Engineer: The target is a bacterial helix-turn-helix domain-containing protein: MDYYKLGQRIRKYRRAQKLSQEHLAEAVGISVTHMSHIETGNTKLSLAVFVSIAEALQVQTDELLYDHRAPRTITTNEIVKTLEESTPQQLRILEEIIKATKTALEKHWEP

The starting design is a 64-residue minibinder: SLLDGVVEIARRHRLNRRDRRTGVKVFLLTIYYFTGDLDLVRRNAAEALVWLDAADAADEAANQ

The predicted pose of the binder on its target:
């Protein structure tokens, strides 16, 4: 991910809703300095903070990840192809892997 | 590490060489889907390759 592009999208949606950086930072539970670094692409972003920003801005997470849906759609298509090629037993295992990965991302990226 | 869950799942289900690679593919795509962080994906891909090589070697040793 280009963190610069992600930060620009966060700023775009924040300004569209007339929110200051301070108000968004408070809603997310981070410092104003941290929010500023996120918007300028100068820090990496935890999954928990990312989801909280999307929730505070009332947007879908994919709207923050992509200028248009092509990169998100490509990743989704590759996952769907893998699942379509899988037996029912393989699908259960892949589901476990997806769930474990989501959980680990939340633990590693939360303040 | 993010990979720990994948390793445990692969061990519990006794995944073969191909299924371990499919699992790593889905793991990396999931990281990218939720984060969009290519550097994170690359770091985890490197770690996963080390594990895949070790798992392949263990399979070869078991086959005698």
């Amino acid at each position: 991910m280009d963190y610069y592009k992600l930060g620009q999208r966060i700023r775009k949606y924040r300004r569209a809703q007339k929110l200051s950086q301070e108000h968004l930072a408070e809603a997310v539970g981070i410092s104003v300095t941290h929010m500023s670094h996120i918007e300028t692409g100068n820090t990496k972003l935890s999954l928990a903070v990312f989801v909280s920003i999307a929730e505070a801005l009332q947007v879908q997470t994919d709207e923050l990840l992509y200028d248009h849906r092509a990169p998100r759609t490509i990743t989704t298509n590759e996952i769907v192809k893998t699942l379509e090629e899988s037996t029912p037993q393989q699908l259960r295992i892949l589901e476990e892997i997806i769930k474990a990965t989501k959980t680990a991302l939340e633990k590693h990226w939360e303040p | 590490s993010l990979l720990d869950g994948v390793v445990e799942i692969a061990r519990r289900h006794r995944l073969n060489r191909r299924d371990r690679r499919t699992g790593v593919k889905v793991f990396l795509l999931t990281i990218y889907y939720f984060t969009g962080d290519l550097d994170l994906v690359r770091r985890n891909a490197a770690e996963a390759l080390v594990w895949l090589d070790a798992a392949d070697a263990a399979d070869e040793a078991a086959n005698q």

How does it sit?

Analyst: All structures and outcomes here are predictions rather than measurements, so real binding may differ. The binder's second helix lies along the target's helical C-terminal region, setting Val26, Leu29 and Thr30 against a hydrophobic patch that includes target Ile79, Leu94 and Ile98. From the first helix, binder Arg12 and His13 make polar contacts with target Glu96. Binder Leu2, Thr35 and Leu40 gather around target Leu105 and Trp109.

Engineer: What do Phe27→Lys and Ile31→Tyr in the binder do?

Analyst: They are predicted to destabilize the complex greatly. Phe27 rests on target Thr101, and Ile31 grazes target Thr101 and Leu105. The variant has no reliable placement, so a penalty for burying charge or adding bulk is only a guess.

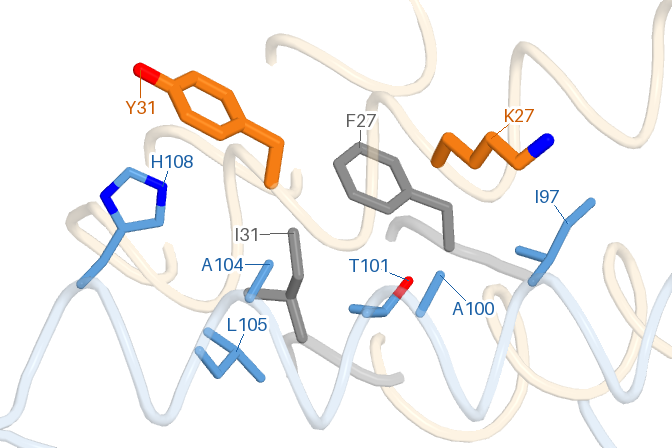
Phe27→Lys and Ile31→Tyr on the earlier pose near target Thr101 and Leu105, with old side chains gray, new ones orange and target residues blue. In every panel, a dashed line is a polar contact in that particular model; the description keeps to bonds found in a majority of the models.

Engineer: And Leu2→Met, Ile9→Ala and Asp19→Ser?

Analyst: Computed binding is about level, and the starting design stays. Met2 keeps leucine's contacts with target Ala104 and Leu105. Ala9 holds target Ile97 but leaves Glu96, and Ser19 gives up the hydrogen bond to target Gln90, so those lost contacts may matter little.

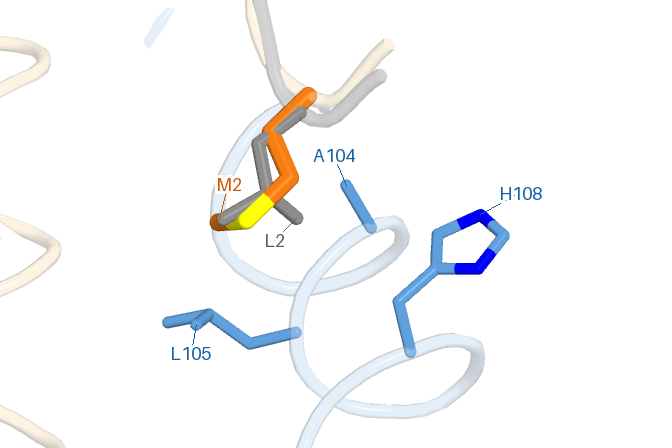
Leu2→Met beside target Ala104, Leu105 and His108.

Engineer: What about Ile9→Met with Leu29→Val?

Analyst: The pair is far inferior by the score. Ile9 lies against target Glu96 and Ile97, while Leu29 spans target Thr75, Glu78 and Ile79. Valine may be too short for that span, but the variant's position is too uncertain to tell.

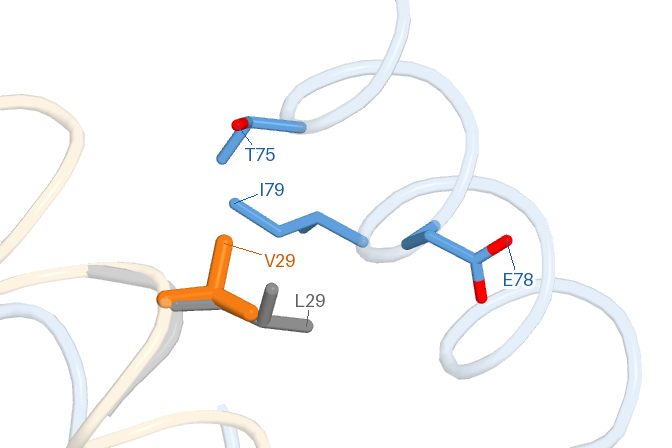
Leu29→Val on the earlier pose, with target Thr75, Glu78 and Ile79.

Engineer: How do Leu2→Phe, Val26→Ile and Tyr33→Phe fare?

Analyst: Computed binding goes up, making this the best design so far. All three keep their old partners and add more: Phe2 reaches target His108 and Trp109, Ile26 target Ile79, and Phe33 target Thr75. Fuller hydrophobic packing probably helps, though no single change can take the credit.

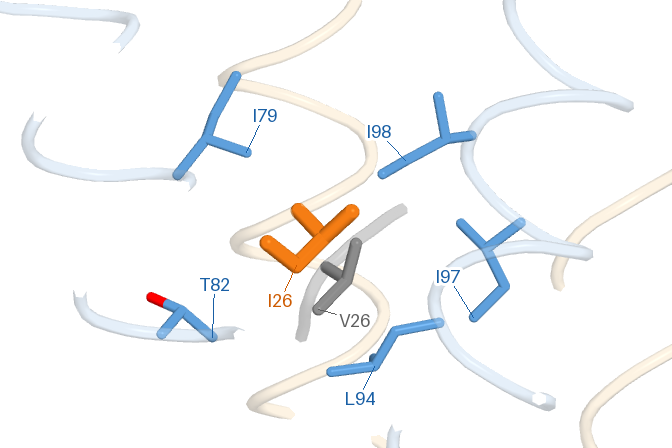
Val26→Ile among target Ile79, Thr82, Leu94 and Ile98.

Engineer: On that design, what of Phe2→Val, Phe27→Leu and Asp37→Thr?

Analyst: This step is inferior by the score. Val2 touches target Thr101 and Ala104, abandoning Leu105, His108 and Trp109. Leu27 still meets target Thr101, while Thr37 loses a faint contact with target Trp109. Reduced coverage around that tryptophan is a plausible cause.

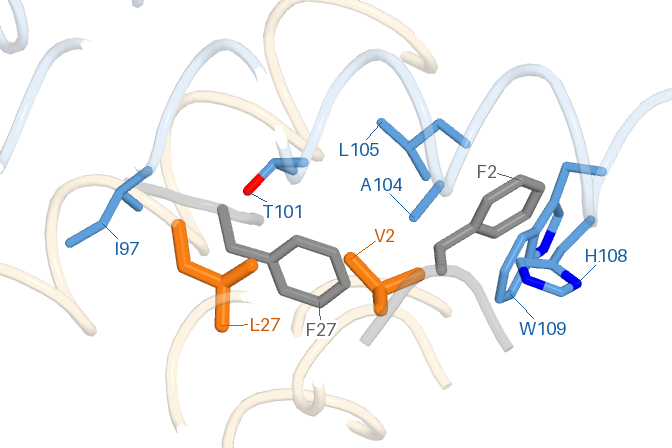
Phe2→Val and Phe27→Leu near target Thr101, Ala104 and Trp109.

Engineer: And Ile26→Arg with Thr35→Arg?

Analyst: Computed binding goes down sharply, and no dependable pose emerges. Ile26 sits among target Ile79, Leu94 and Ile98, and Thr35 against target Leu105 and Trp109. Such nonpolar surroundings probably suit long, charged side chains poorly.

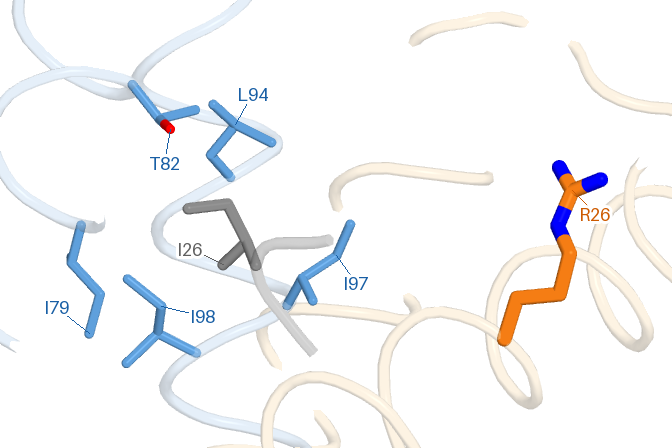
Ile26→Arg on the earlier pose, with target Ile79, Leu94 and Ile98.

Engineer: What comes of Tyr32→Glu and Leu38→Val?

Analyst: They are predicted to stabilize the complex, and both carry forward. Tyr32 only skims target His68, Ala70 and Thr75, and Glu32 skims Thr75 alone. Neither residue at binder position 38 has a lasting contact, so the contacts don't explain the gain.

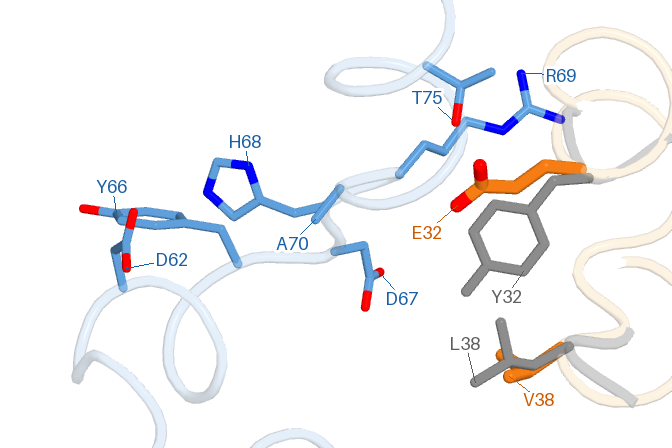
Tyr32→Glu and Leu38→Val with target His68, Arg69, Ala70 and Thr75.

Engineer: How about Arg18→Gln and Phe27→Gly?

Analyst: Computed binding goes down. Binder position 18 has no stable partner either way, while glycine removes the ring covering target Thr101, the likelier cost. Binder Ile31 now meets that threonine, but His13 loses its packing on target Glu96, and Leu40 leaves target Trp109.

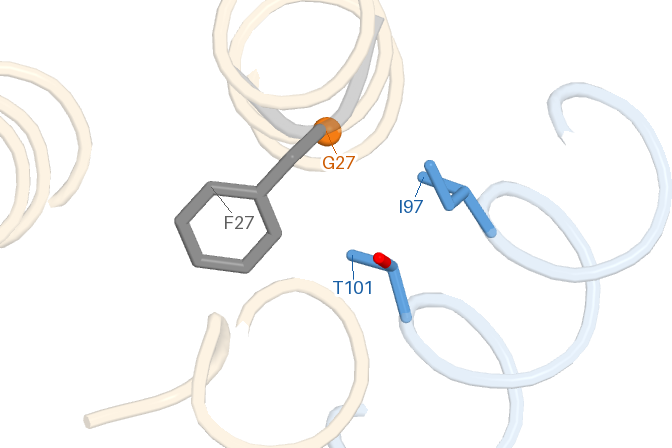
Phe27→Gly beside target Ile97 and Thr101.

Engineer: And His13→Val with Leu29→Tyr?

Analyst: That is far inferior by the score. Valine cannot keep histidine's hydrogen bond to target Glu96. Tyr29 retains target Ile79 but loses Thr75 and Glu78. Other contacts go too, including binder Lys25's hydrogen bond to target Thr82, suggesting a disturbed fit along the second helix.

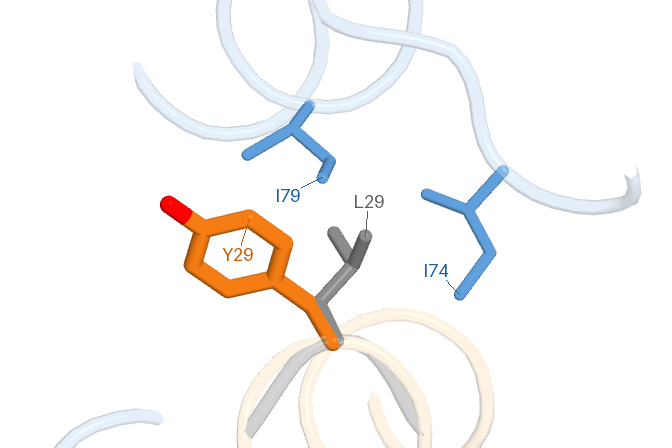
Leu29→Tyr near target Ile74 and Ile79, with the old binder laid onto the new pose.

Engineer: What do Arg18→Phe, Phe34→Tyr and Thr35→Tyr do?

Analyst: They are predicted to destabilize the complex severely. Phe18 stays clear of the target. Where the old residues simply packed, Tyr34 hydrogen-bonds to target Lys102 and Met1, and Tyr35 to the backbone of target Leu105. But the binder shifts, taking Phe2 off target Trp109 and Ile26 off target Thr82. The new bonds apparently cannot repay the disrupted packing.

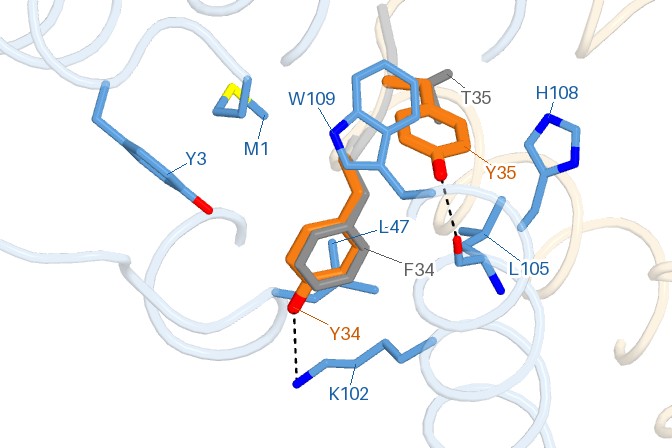
Phe34→Tyr and Thr35→Tyr near target Met1, Lys102 and Leu105, with the old binder laid onto the new pose.

Engineer: What about Lys25→Met and Glu32→Asn?

Analyst: Computed binding goes down steeply. Met25 trades lysine's hydrogen bond to target Thr82 for packing on Ile79, and Asn32 loses a light touch on target Thr75. Binder Phe33's backbone hydrogen bond with target Arg72 also disappears. These polar links may help align the helix.

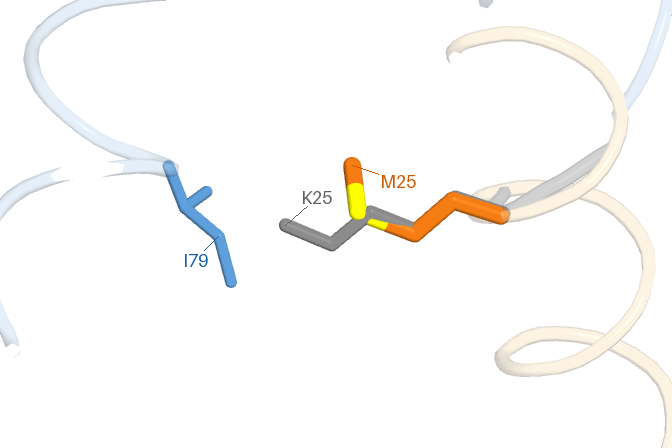
Lys25→Met near target Ile79, with the old binder laid onto the new pose.

Engineer: And Ile31→Thr with Val41→Gln?

Analyst: This step is superior by the score and becomes the best design so far. Thr31 brushes target Thr101 and Leu105 as isoleucine did, and position 41 stays off the interface. Binder Asp37 gains a hydrogen bond to target Trp109, so the benefit may be indirect.

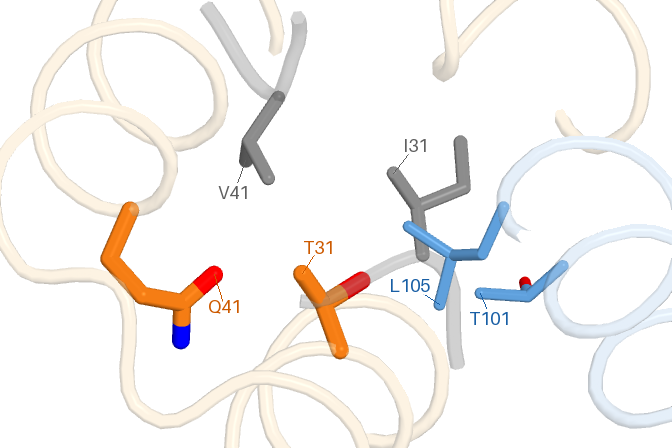
Ile31→Thr and Val41→Gln with target Thr101 and Leu105.

Engineer: How do Thr35→Ile and Asp39→Trp fare?

Analyst: They are predicted to destabilize the complex greatly. Ile35 keeps target Leu105 but loses Trp109, as do binder Phe2, Asp37 and Leu40. Position 39 engages nothing on the target before or after. Losing the cluster around the target's tryptophan probably explains the drop.

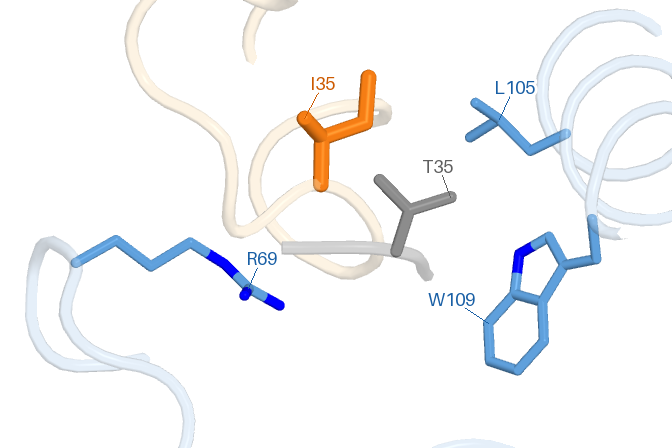
Thr35→Ile near target Arg69, Leu105 and Trp109.

Engineer: What of Phe2→Lys and Phe33→Tyr?

Analyst: By the score, they are far inferior. Lys2 keeps target Ala104 and Leu105 but misses His108 and Trp109, and binder Thr35, Asp37 and Leu40 also release that tryptophan. Tyr33 loses the packing and backbone hydrogen bond with target Arg72 and only grazes Thr75. Either site could be responsible.

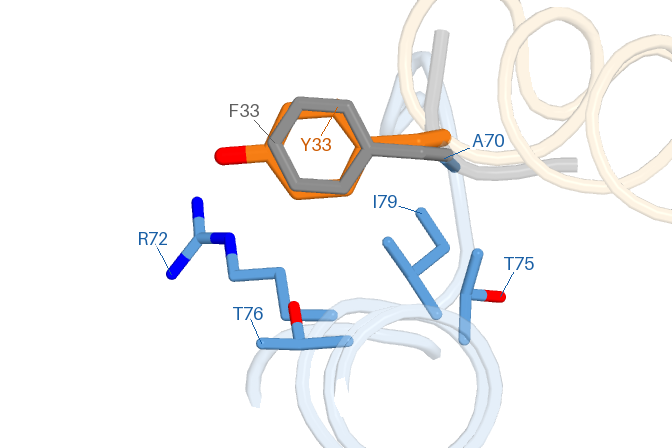
Phe33→Tyr near target Ala70, Arg72, Thr75 and Thr76.

Engineer: And Val6→Thr, Ile26→Val and Phe33→Met?

Analyst: Computed binding goes down a long way. Thr6 sits more snugly on target Ile97, but the shorter Val26 loses target Thr82, and Met33 leaves target Arg72 and Thr75 for Ile79. The losses along the second helix seem to outweigh the gains.

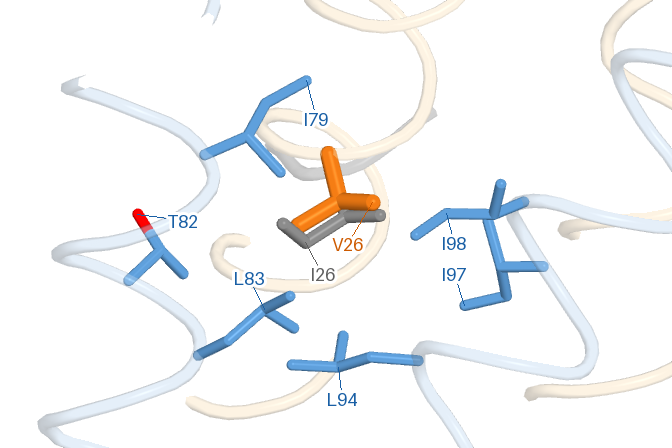
Ile26→Val among target Thr82, Leu94 and Ile98.

Engineer: What do Leu15→Trp, Thr30→Val and Glu32→Gln do?

Analyst: They are predicted to destabilize the complex strongly. Beforehand, Leu15 rests on target Ile93, Thr30 on target Thr101, and Glu32 skims target Ala70 and Thr75. The variant cannot be placed with confidence, which leaves the cause open.

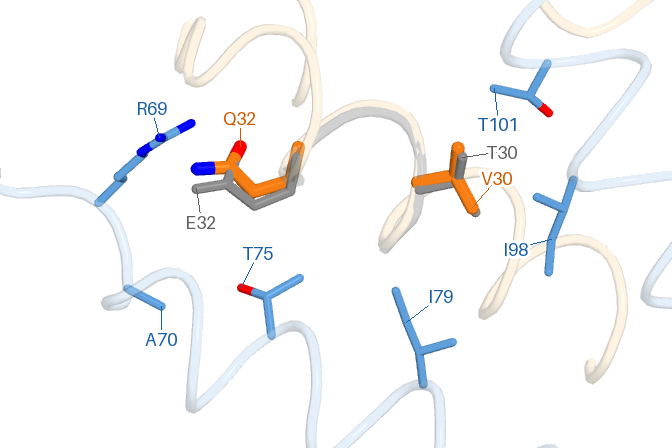
Thr30→Val and Glu32→Gln on the earlier pose, with target Ala70, Thr75 and Thr101.

Engineer: How about Phe2→Leu and Glu32→Tyr?

Analyst: Restoring these starting residues is inferior by the score. Leu2 falls short of target His108 and Trp109, and binder Asp37 loses its hydrogen bond to the latter. Tyr32, like glutamate, hardly meets the target. This again suggests a role for the ring at position 2.

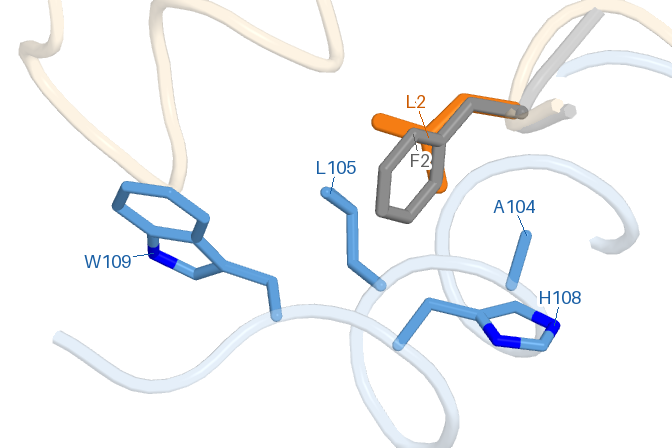
Phe2→Leu beside target Ala104, Leu105, His108 and Trp109.

Engineer: And Glu32→Gln, Asp37→Leu and Val38→Phe?

Analyst: Computed binding goes down heavily. Leucine cannot accept the hydrogen bond from target Trp109, and the binder shifts, pulling Thr35 and Leu40 off that ring. Gln32 brushes target Thr82 instead of Ala70 and Thr75, while position 38 still has no partner. The uncovered tryptophan is a likely contributor.

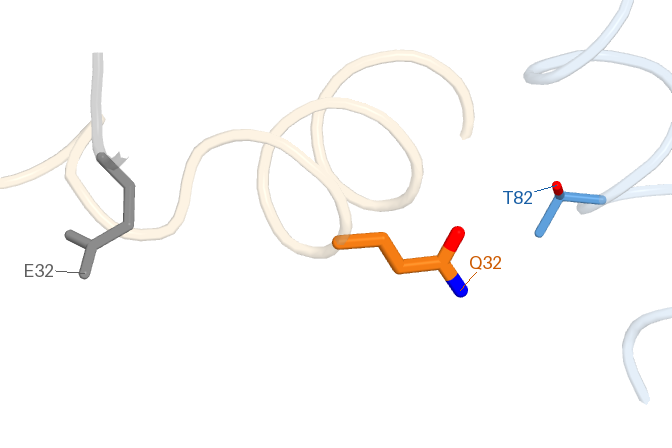
Glu32→Gln near target Thr82, with the old binder laid onto the new pose.

Engineer: Which design is best overall?

Analyst: The one carrying Leu2→Phe, Val26→Ile, Ile31→Thr, Tyr32→Glu, Tyr33→Phe, Leu38→Val and Val41→Gln. It is far superior to the start by the score, and its interface is confidently predicted.

Its sequence is: SFLDGVVEIARRHRLNRRDRRTGVKIFLLTTEFFTGDVDLQRRNAAEALVWLDAADAADEAANQ

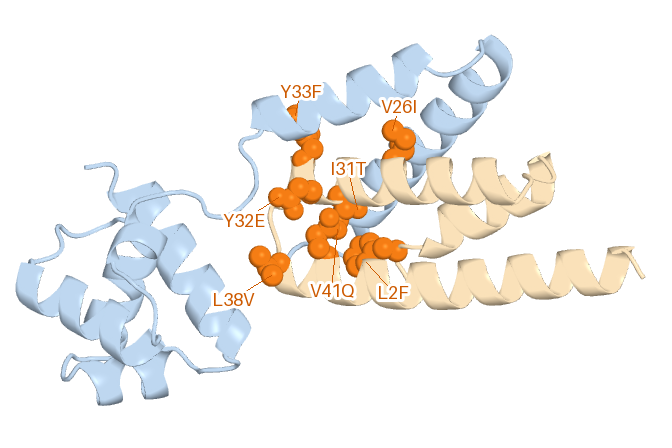
The whole final complex, with the target pale blue, the binder pale orange and side chains that differ from the start as orange spheres.

Engineer: What does this target want from a binder?

Analyst: Because the changes come in groups, individual preferences are inferences. The predictions favor a second helix with a hydrophobic face: Ile26 against target Thr82, Leu94 and Ile98, Phe27 on target Thr101, Leu29 across target Thr75 to Ile79, and Phe33 at target Arg72. They also favor surrounding target Trp109 with an aromatic Phe2, a small Thr35, an aliphatic Leu40 and a hydrogen-bond acceptor at Asp37.

The favored polar links run from binder Arg12 and His13 to target Glu96, and from binder Lys25 to target Thr82. Polar Thr31 and Glu32 appear to suit the binder's rim.

The predictions disfavor designs that put positive charge at binder positions 2, 26, 27 or 35, enlarge Thr35, or resize Leu29. New hydrogen bonds seem a poor trade when they displace the established packing.